# A helical minibinder on a Streptococcus suis MucBP domain

The binder covered a patch of strands and adjoining loops on a MucBP domain-containing protein from Streptococcus suis. This surface offered valines and a proline for nonpolar packing, backbone groups for hydrogen bonding, and scattered charged side chains.

Target sequence: VYEEVKGDVVVNYVNTDGKVIATPVVDTKATSTGTAYDTTDNKPEKIIEDATGDVYYYKEVQAGSNETGKVVEGTTEVTYVYENAGNVVV

Starting binder, 64 residues: SSPLARAVVELYDIILDALDTGDFTPYFRFLRENPGMSSATILAVFRQAQAAHERRLRRRARRQ

Structure prediction before any mutation:
């Protein structure tokens, strides 16, 4: 007995220390392995953290995660790193 | 492997099924079993699932 293999793609939003600053977004749900995914539609330039009101700007995709690829079994996590606007004090 | 990401995926699926079926019993069970999840997180996931459900309904309408 065998079943169709499926996977999910979830986007995480963290600051430069790795702290979560926004609720993860489900980019792709229960999709056949081998299907192309692209998380760039879920890459806001600015995030305001609800709990603090802190303002963050997109910096980079976390090393080791890929914002494009093919769905694999299980949950693929794509992590975007953001830098706090307050870290740039004039 | 983030615990929060895993919980978000589970809740998203529960809400999407509830919207499709009208049966919110699994949703309320999830909330009871996960009391540490903030209201802001629950609302954010609910909005994601609602948007996905709306897209599903629009796709069905276009196939007519």
């Amino acid at each position: 007995v065998y079943e169709e293999v499926k996977g999910d793609v979830v986007v995480n939003y963290v600051n430069t220390d790795g702290k979560v600053i926004a609720t993860p977004v489900v980019d792709t749900k229960a999709t056949s392995t081998g299907t192309a995914y692209d998380t760039t539609d879920n890459k806001p330039e600015k995030i305001i953290e609800d709990a603090t009101g802190d303002v963050y700007y997109y910096k980079e995709v976390q090393a080791g995660s890929n914002e494009t690829g093919k769905v694999v079994e299980g949950t693929t996590e794509v992590t975007y790193v953001y830098e706090n606007a307050g870290n740039v004090v004039v | 492997s983030s615990p929060l990401a895993r919980a978000v995926v589970e809740l998203y699926d529960i809400i999407l099924d509830a919207l499709d079926t009208g049966d919110f019993t699994p949703y309320f069970r999830f909330l009871r079993e996960n009391p540490g999840m903030s209201s802001a997180t629950i609302l954010a996931v609910f909005r994601q699932a609602q948007a996905a459900h709306e897209r599903r309904l629009r796709r069905r309408a276009r196939r007519q």

All structures and outcomes here were computed, so they are predictions of binding rather than measurements.

The binder's first helix laid L4 against target V20 and P24, V8 against target P24, A5 against target V10 and E77, and V9 against target V10. Its Y12 rested on target V26 and K29, and D13 formed a salt bridge with that lysine. The backbone of S2 hydrogen-bonded to target E77. From the third helix, A44 met target T23, while Q48 lay against target V25 and hydrogen-bonded to the backbone of target P24 and V26.

Each mutant was built on, and compared with, the best design so far. Residues belong to the binder unless marked as the target's.

## 1. V9F + A40L

V9F + A40L came out far behind the starting design in the prediction. V9 had rested on target V10, and A40 had grazed target D50. Both swaps added hydrophobic bulk, which may have crowded the interface, but the mutant had no reliable placement from which to judge.

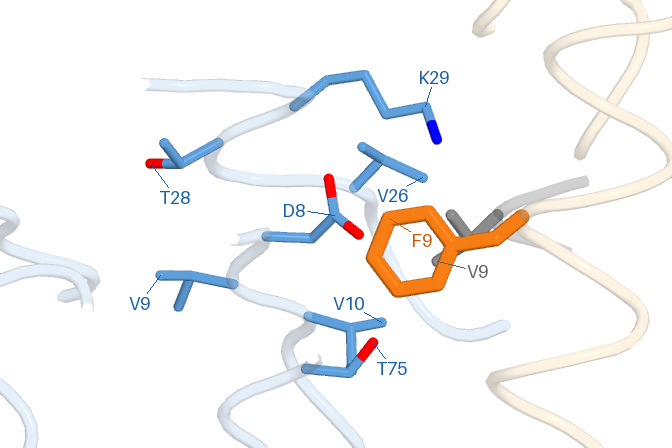
V9F near target V10, V26 and K29, with the old side chain gray, the new one orange and target residues blue. Only one of the repeated predictions is pictured each time, with dashes for its possible hydrogen bonds; only those that persist from model to model count as bonds in the text.

## 2. S1G + V9L + Y12N + D13G

S1G + V9L + Y12N + D13G was predicted to be strongly deleterious. L9 traded target V10 for target D8, V26 and T75, and its backbone hydrogen-bonded to target K29. N12 kept only the target V26 contact, G13 lost the salt bridge, and position 1 still just brushed target E77. Removing both the ring and the carboxylate beside the lysine plausibly outweighed the new contacts.

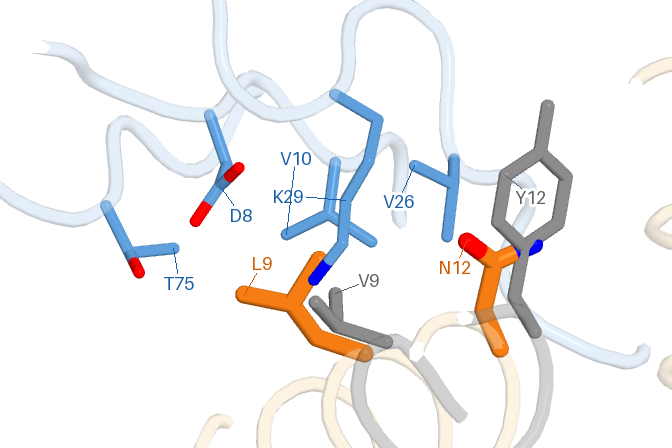
V9L and Y12N with target D8, V10, V26, K29 and T75.

## 3. V8I + A40K + A44N + Q48F

The prediction put V8I + A40K + A44N + Q48F far behind, with no dependable binding arrangement. Phenylalanine could not reproduce the hydrogen bonds from Q48 to the target backbone. That was one likely cost, though larger side chains also arrived beside target P24, D50 and T23.

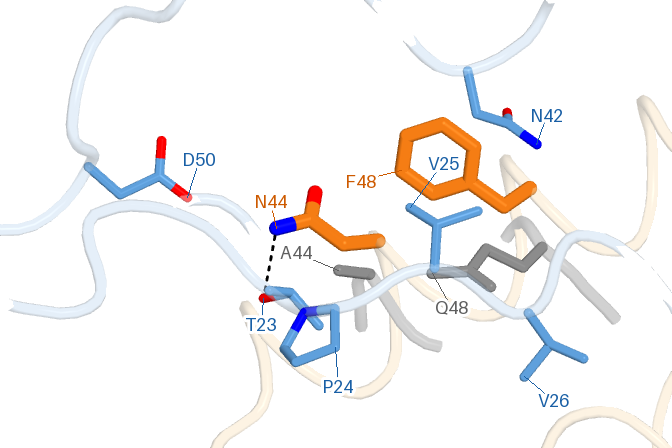
Q48F and A44N near target T23, P24, V25 and V26.

## 4. A5K + V9Y + D13Q + T41Q

A5K + V9Y + D13Q + T41Q also fell far behind in the prediction, and its position on the target was uncertain. The compact pair on target V10 became a long cation and a bulky ring, while D13Q removed the charge that paired with target K29. Either change could have mattered more than replacing T41, which had hardly met target T23.

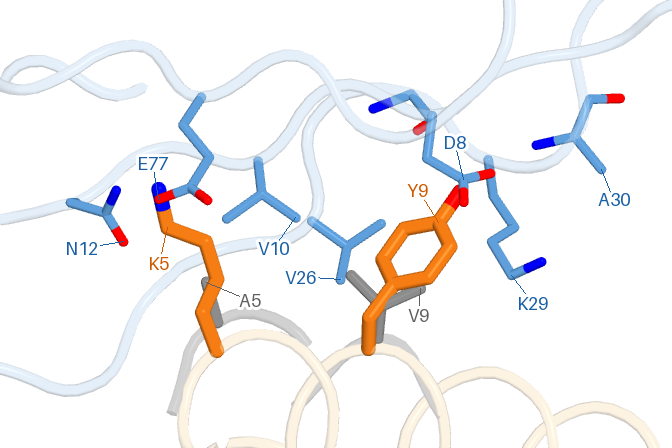
V9Y and A5K near target V10 and E77, overlaid on the earlier design's pose.

## 5. L4F + T41L

L4F + T41L was predicted to be deleterious. F4 retained target P24 but lost target V20. L41 settled against target T23, S1 reached target T75, and S2 added a hydrogen bond to target E77. These added contacts did not readily explain the decline.

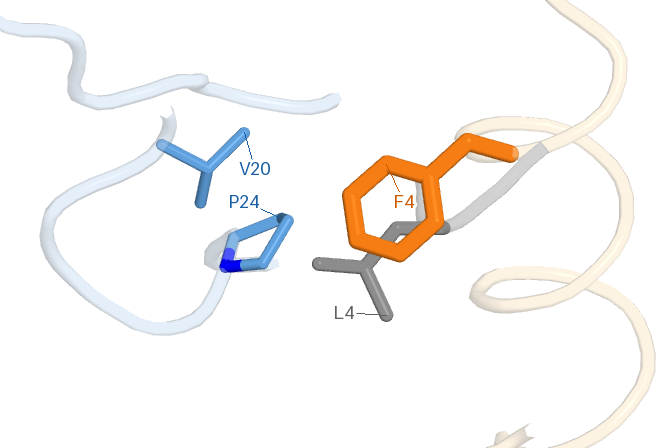
L4F with target V20 and P24.

## 6. S39A + T41D

S39A + T41D came out ahead in the prediction and became the best design so far. Where T41 had only skimmed target T23, D41 packed against it and formed a hydrogen bond, a natural role for a carboxylate beside threonine. Position 39 made no lasting target contact before or after. The new bond was the visible explanation, although alanine might also have stabilized the third helix.

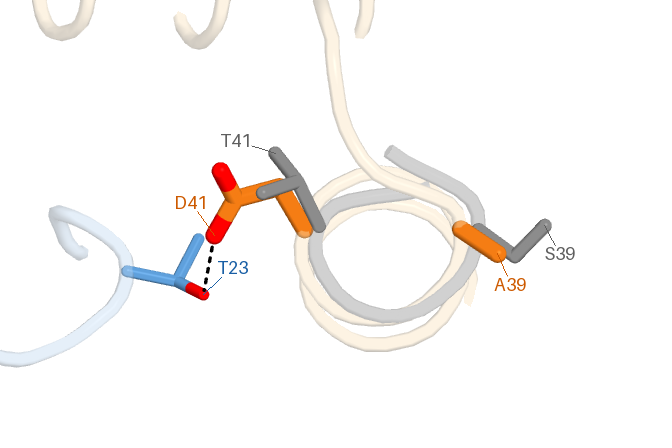
T41D and S39A with target T23.

## 7. A5S + M37I + D41T + Q48E

Against this new reference, A5S + M37I + D41T + Q48E was predicted to be highly deleterious, and no convincing complex emerged. Glutamate resembles glutamine in shape but lacks the amide that can donate hydrogen bonds to backbone carbonyls. The mutant also gave up D41 and put a hydroxyl beside target V10. M37 had made no sustained target contact.

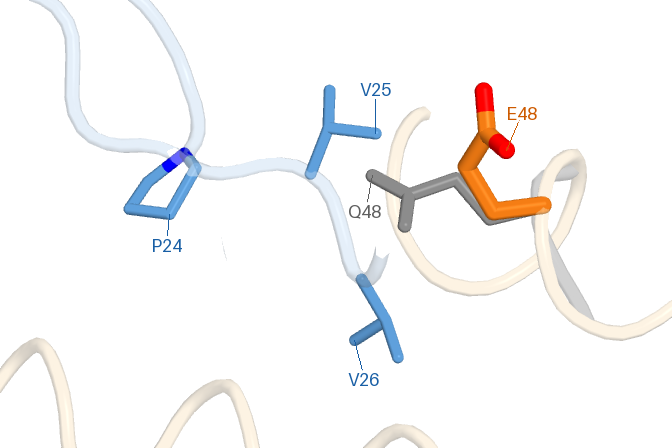
Q48E near target P24, V25 and V26, overlaid on the earlier design's pose.

## 8. L4Y + V8D

L4Y + V8D landed far behind in the prediction and could not be placed with confidence. Both original side chains had packed on target P24. A proline ring offers nothing to compensate a buried charge, so aspartate seemed especially ill suited, though the larger tyrosine may have contributed.

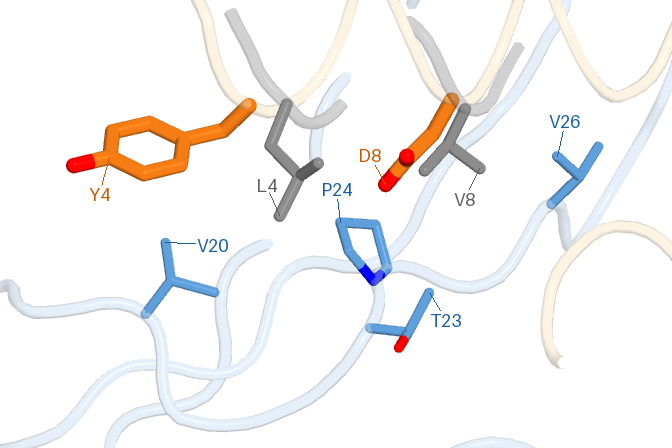
V8D and L4Y near target V20 and P24, overlaid on the earlier design's pose.

## 9. A5W + V45W

A5W + V45W carried a large predicted penalty. A5 had fitted against target V10, and V45 had lightly touched target T23. No reliable pose remained, perhaps because there was too little room for tryptophan at one or both sites.

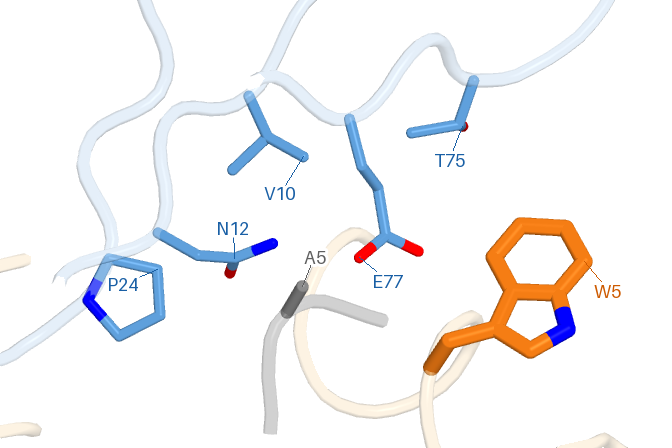
A5W near target V10, N12 and E77, overlaid on the earlier design's pose.

## 10. D13E + D41Y

D13E + D41Y came out far behind in the prediction. E13 preserved the salt bridge to target K29, but the longer side chain brought its negative charge close to target D8. Y41 packed on target T23 without the hydrogen bond. Repulsion and the missing bond probably outweighed new contacts from S2 and A5 to target E77, and from L16 to target K29.

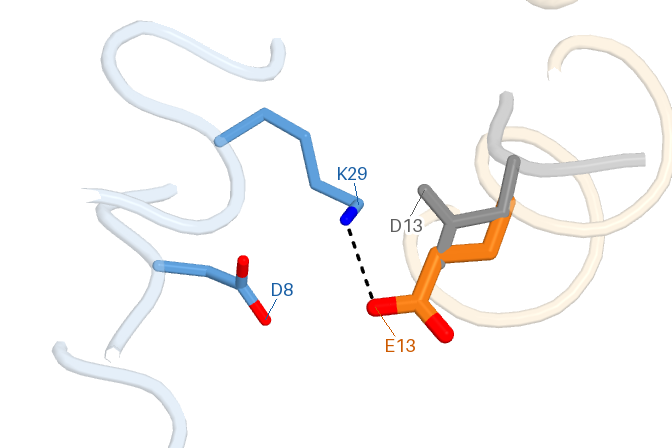
D13E with target D8 and K29.

## 11. A5M + D41K

The predicted effect of A5M + D41K was strongly deleterious. M5 reached target E77 as well as target V10, and L4 gained contact with target V20. However, V9 lost target V10 and the S2 backbone bond disappeared, suggesting that methionine had displaced the first helix. K41 scarcely reached target T23 and made no hydrogen bond there.

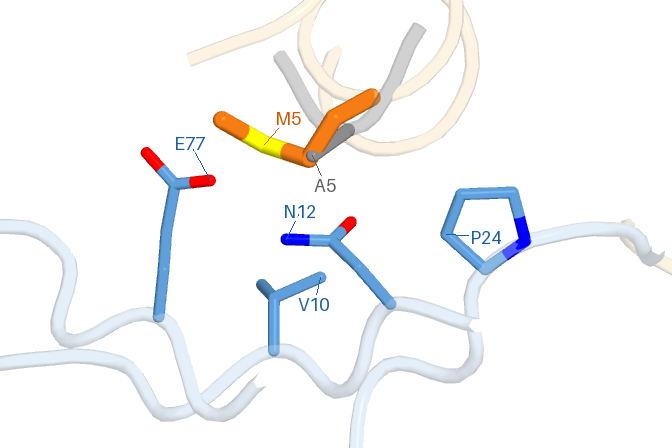
A5M with target V10, N12, P24 and E77.

## 12. S2N + A5N + V8I + D13T

S2N + A5N + V8I + D13T trailed by a wide margin in the prediction, with no trustworthy pose. Asparagine put a polar group beside target V10, isoleucine enlarged the side chain on target P24, and threonine could not form the salt bridge. S2 had bonded through its backbone, making that swap harder to interpret.

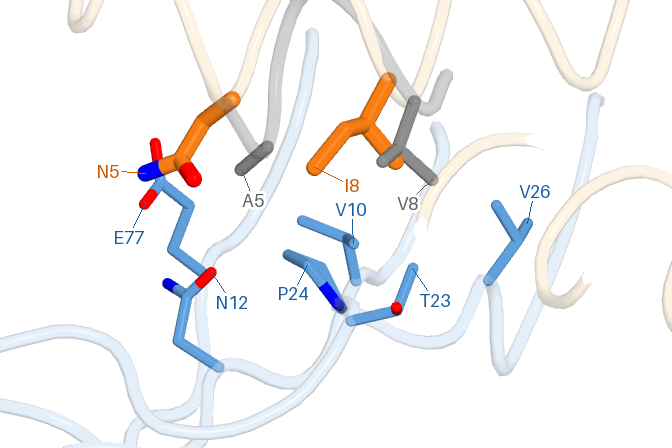
A5N and V8I near target V10 and P24, overlaid on the earlier design's pose.

## 13. A7L + A40S + E54A + R56E

A7L + A40S + E54A + R56E was predicted to be beneficial, and all four swaps were carried forward. S40 grazed target T23 and D50 just as alanine had, and the other positions had no persistent target contact in either form. The contacts therefore did not explain the gain, which might have reflected helix stability or packing within the binder.

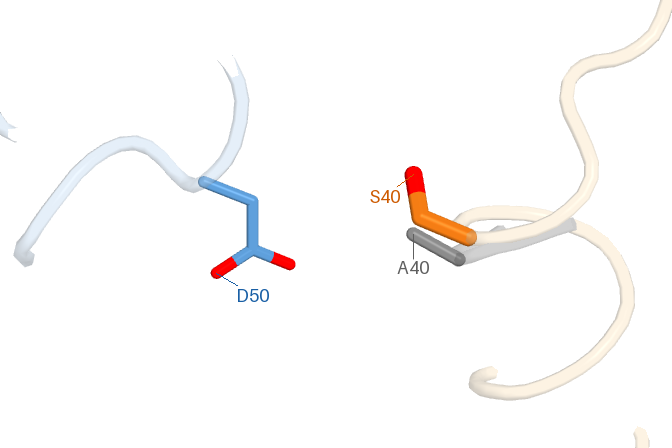
A40S with target D50.

## 14. D41L + Q48Y

D41L + Q48Y came out far behind the updated design in the prediction and lacked a dependable placement. The swaps replaced the carboxylate bonded to target T23 and the amide bonded to the target backbone. Greater hydrophobic area apparently could not substitute for these directional interactions.

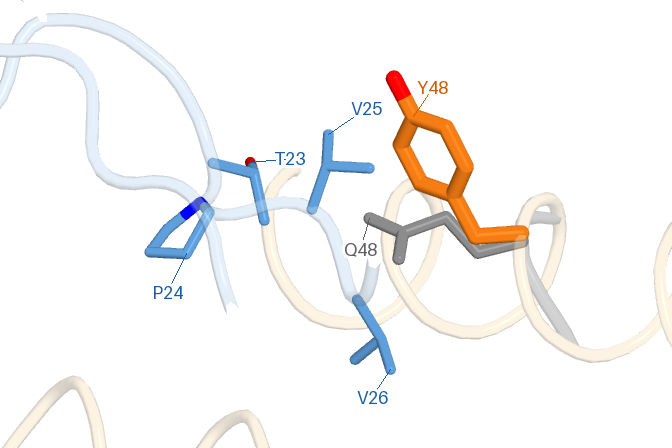
Q48Y near target T23, P24, V25 and V26, overlaid on the earlier design's pose.

## 15. S1G + A5S + V9L + V45T

S1G + A5S + V9L + V45T was predicted to be very deleterious, leaving the binding geometry unresolved. S1 and V45 had only skimmed the target, whereas A5 and V9 had both packed on target V10. Even modest changes in polarity and shape may have disturbed that fit.

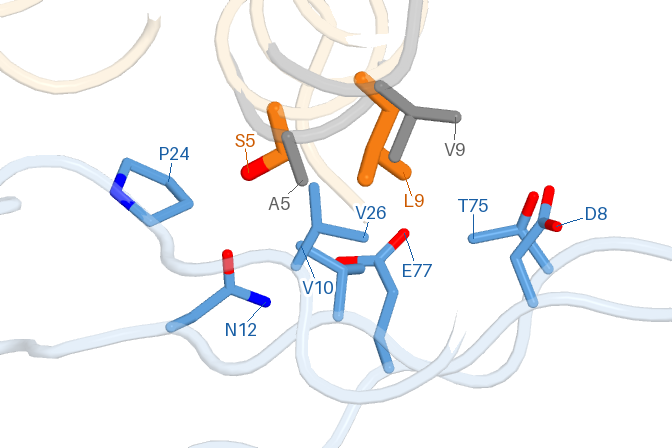
V9L and A5S near target V10, V26 and T75, overlaid on the earlier design's pose.

## 16. A5G + D13Y + D41N + Q48N

The prediction placed A5G + D13Y + D41N + Q48N far behind. G5 lost target V10 and only brushed target P24. Y13 exchanged the salt bridge for packing and hydrogen bonds with target D8 and A30, and S1 gained a bond to target E77. N41 still bonded to target T23 but no longer packed there. The shorter N48 kept the bond to target V26 while losing target P24 and V25. The new bonds seemingly could not repay these losses.

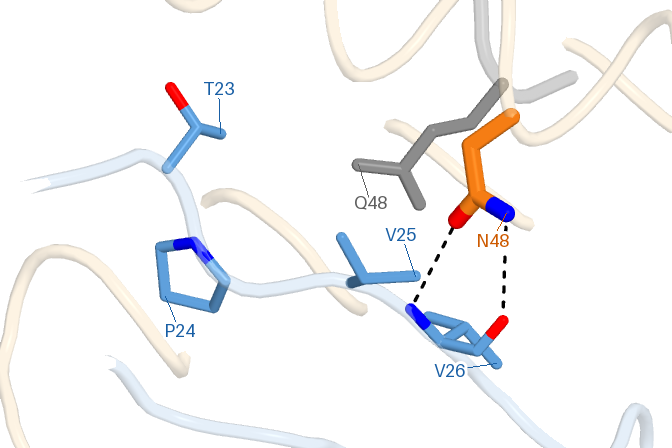
Q48N with target T23, P24, V25 and V26.

## 17. V9G + D41E

V9G + D41E brought a steep predicted decline and no credible pose. Glycine removed the side chain resting on target V10 and may have loosened the helix. Glutamate kept the charge at position 41, but its extra length may have misaligned it with target T23.

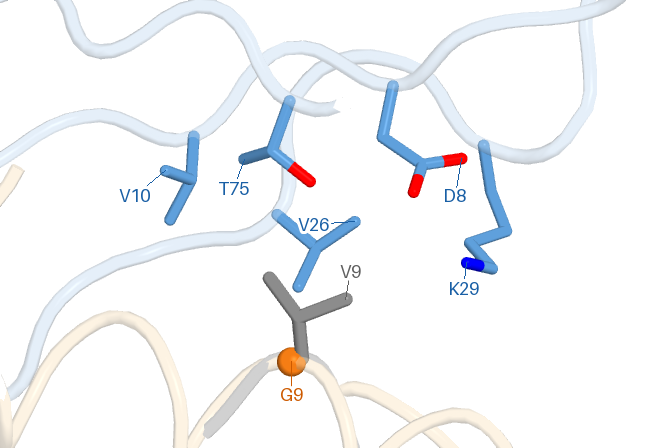
V9G near target V10, V26 and T75, overlaid on the earlier design's pose.

## 18. L4A + V8I + D41P + A44L

L4A + V8I + D41P + A44L was predicted to be severely deleterious, and its placement was uncertain. The first two swaps reshaped the cover over target P24. Beside target T23, proline removed the hydrogen-bonding side chain and leucine added bulk. Any of these could have spoiled the fit.

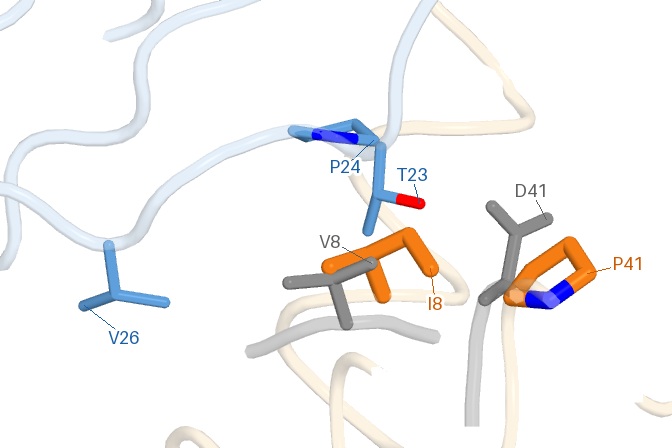
V8I and D41P near target T23, P24 and V26, overlaid on the earlier design's pose.

## What the predictions favored

The best design was mutant 13, carrying A7L + S39A + A40S + T41D + E54A + R56E. It had a confidently modelled interface and came out far ahead of the start in the prediction.

Final binder: SSPLARLVVELYDIILDALDTGDFTPYFRFLRENPGMSASDILAVFRQAQAAHARELRRRARRQ

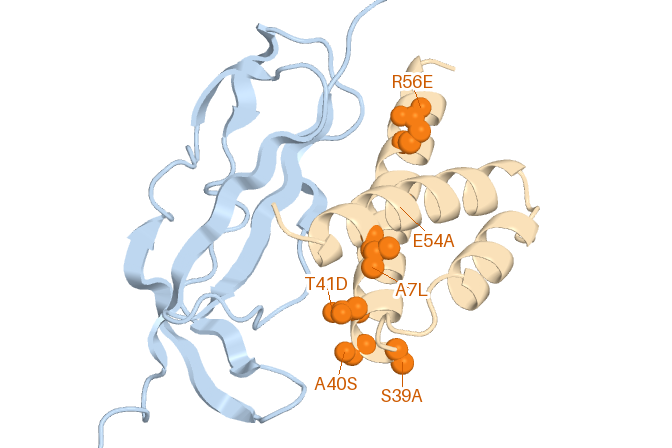
The final complex, with the target pale blue, the binder pale orange and side chains that differ from the start as orange spheres.

Because swaps always came in groups, preferences at single positions remained inferences. The predictions favored closely fitting nonpolar side chains: L4 and V8 on target P24, A5 and V9 on target V10, and A44 on target T23. Around these, they favored the Y12 ring on target V26 and K29, the short D13 carboxylate paired with target K29, and the S2 backbone bonded to target E77. On the third helix, they favored aspartate at 41 for target T23 and a full-length glutamine at 48 for the backbone of target P24 and V26.

The changes to avoid, by these predictions, were bulk, polarity or glycine against target V10, charge against target P24, a longer acid approaching target D8, and the exchange of well-placed hydrogen bonds for large hydrophobic groups.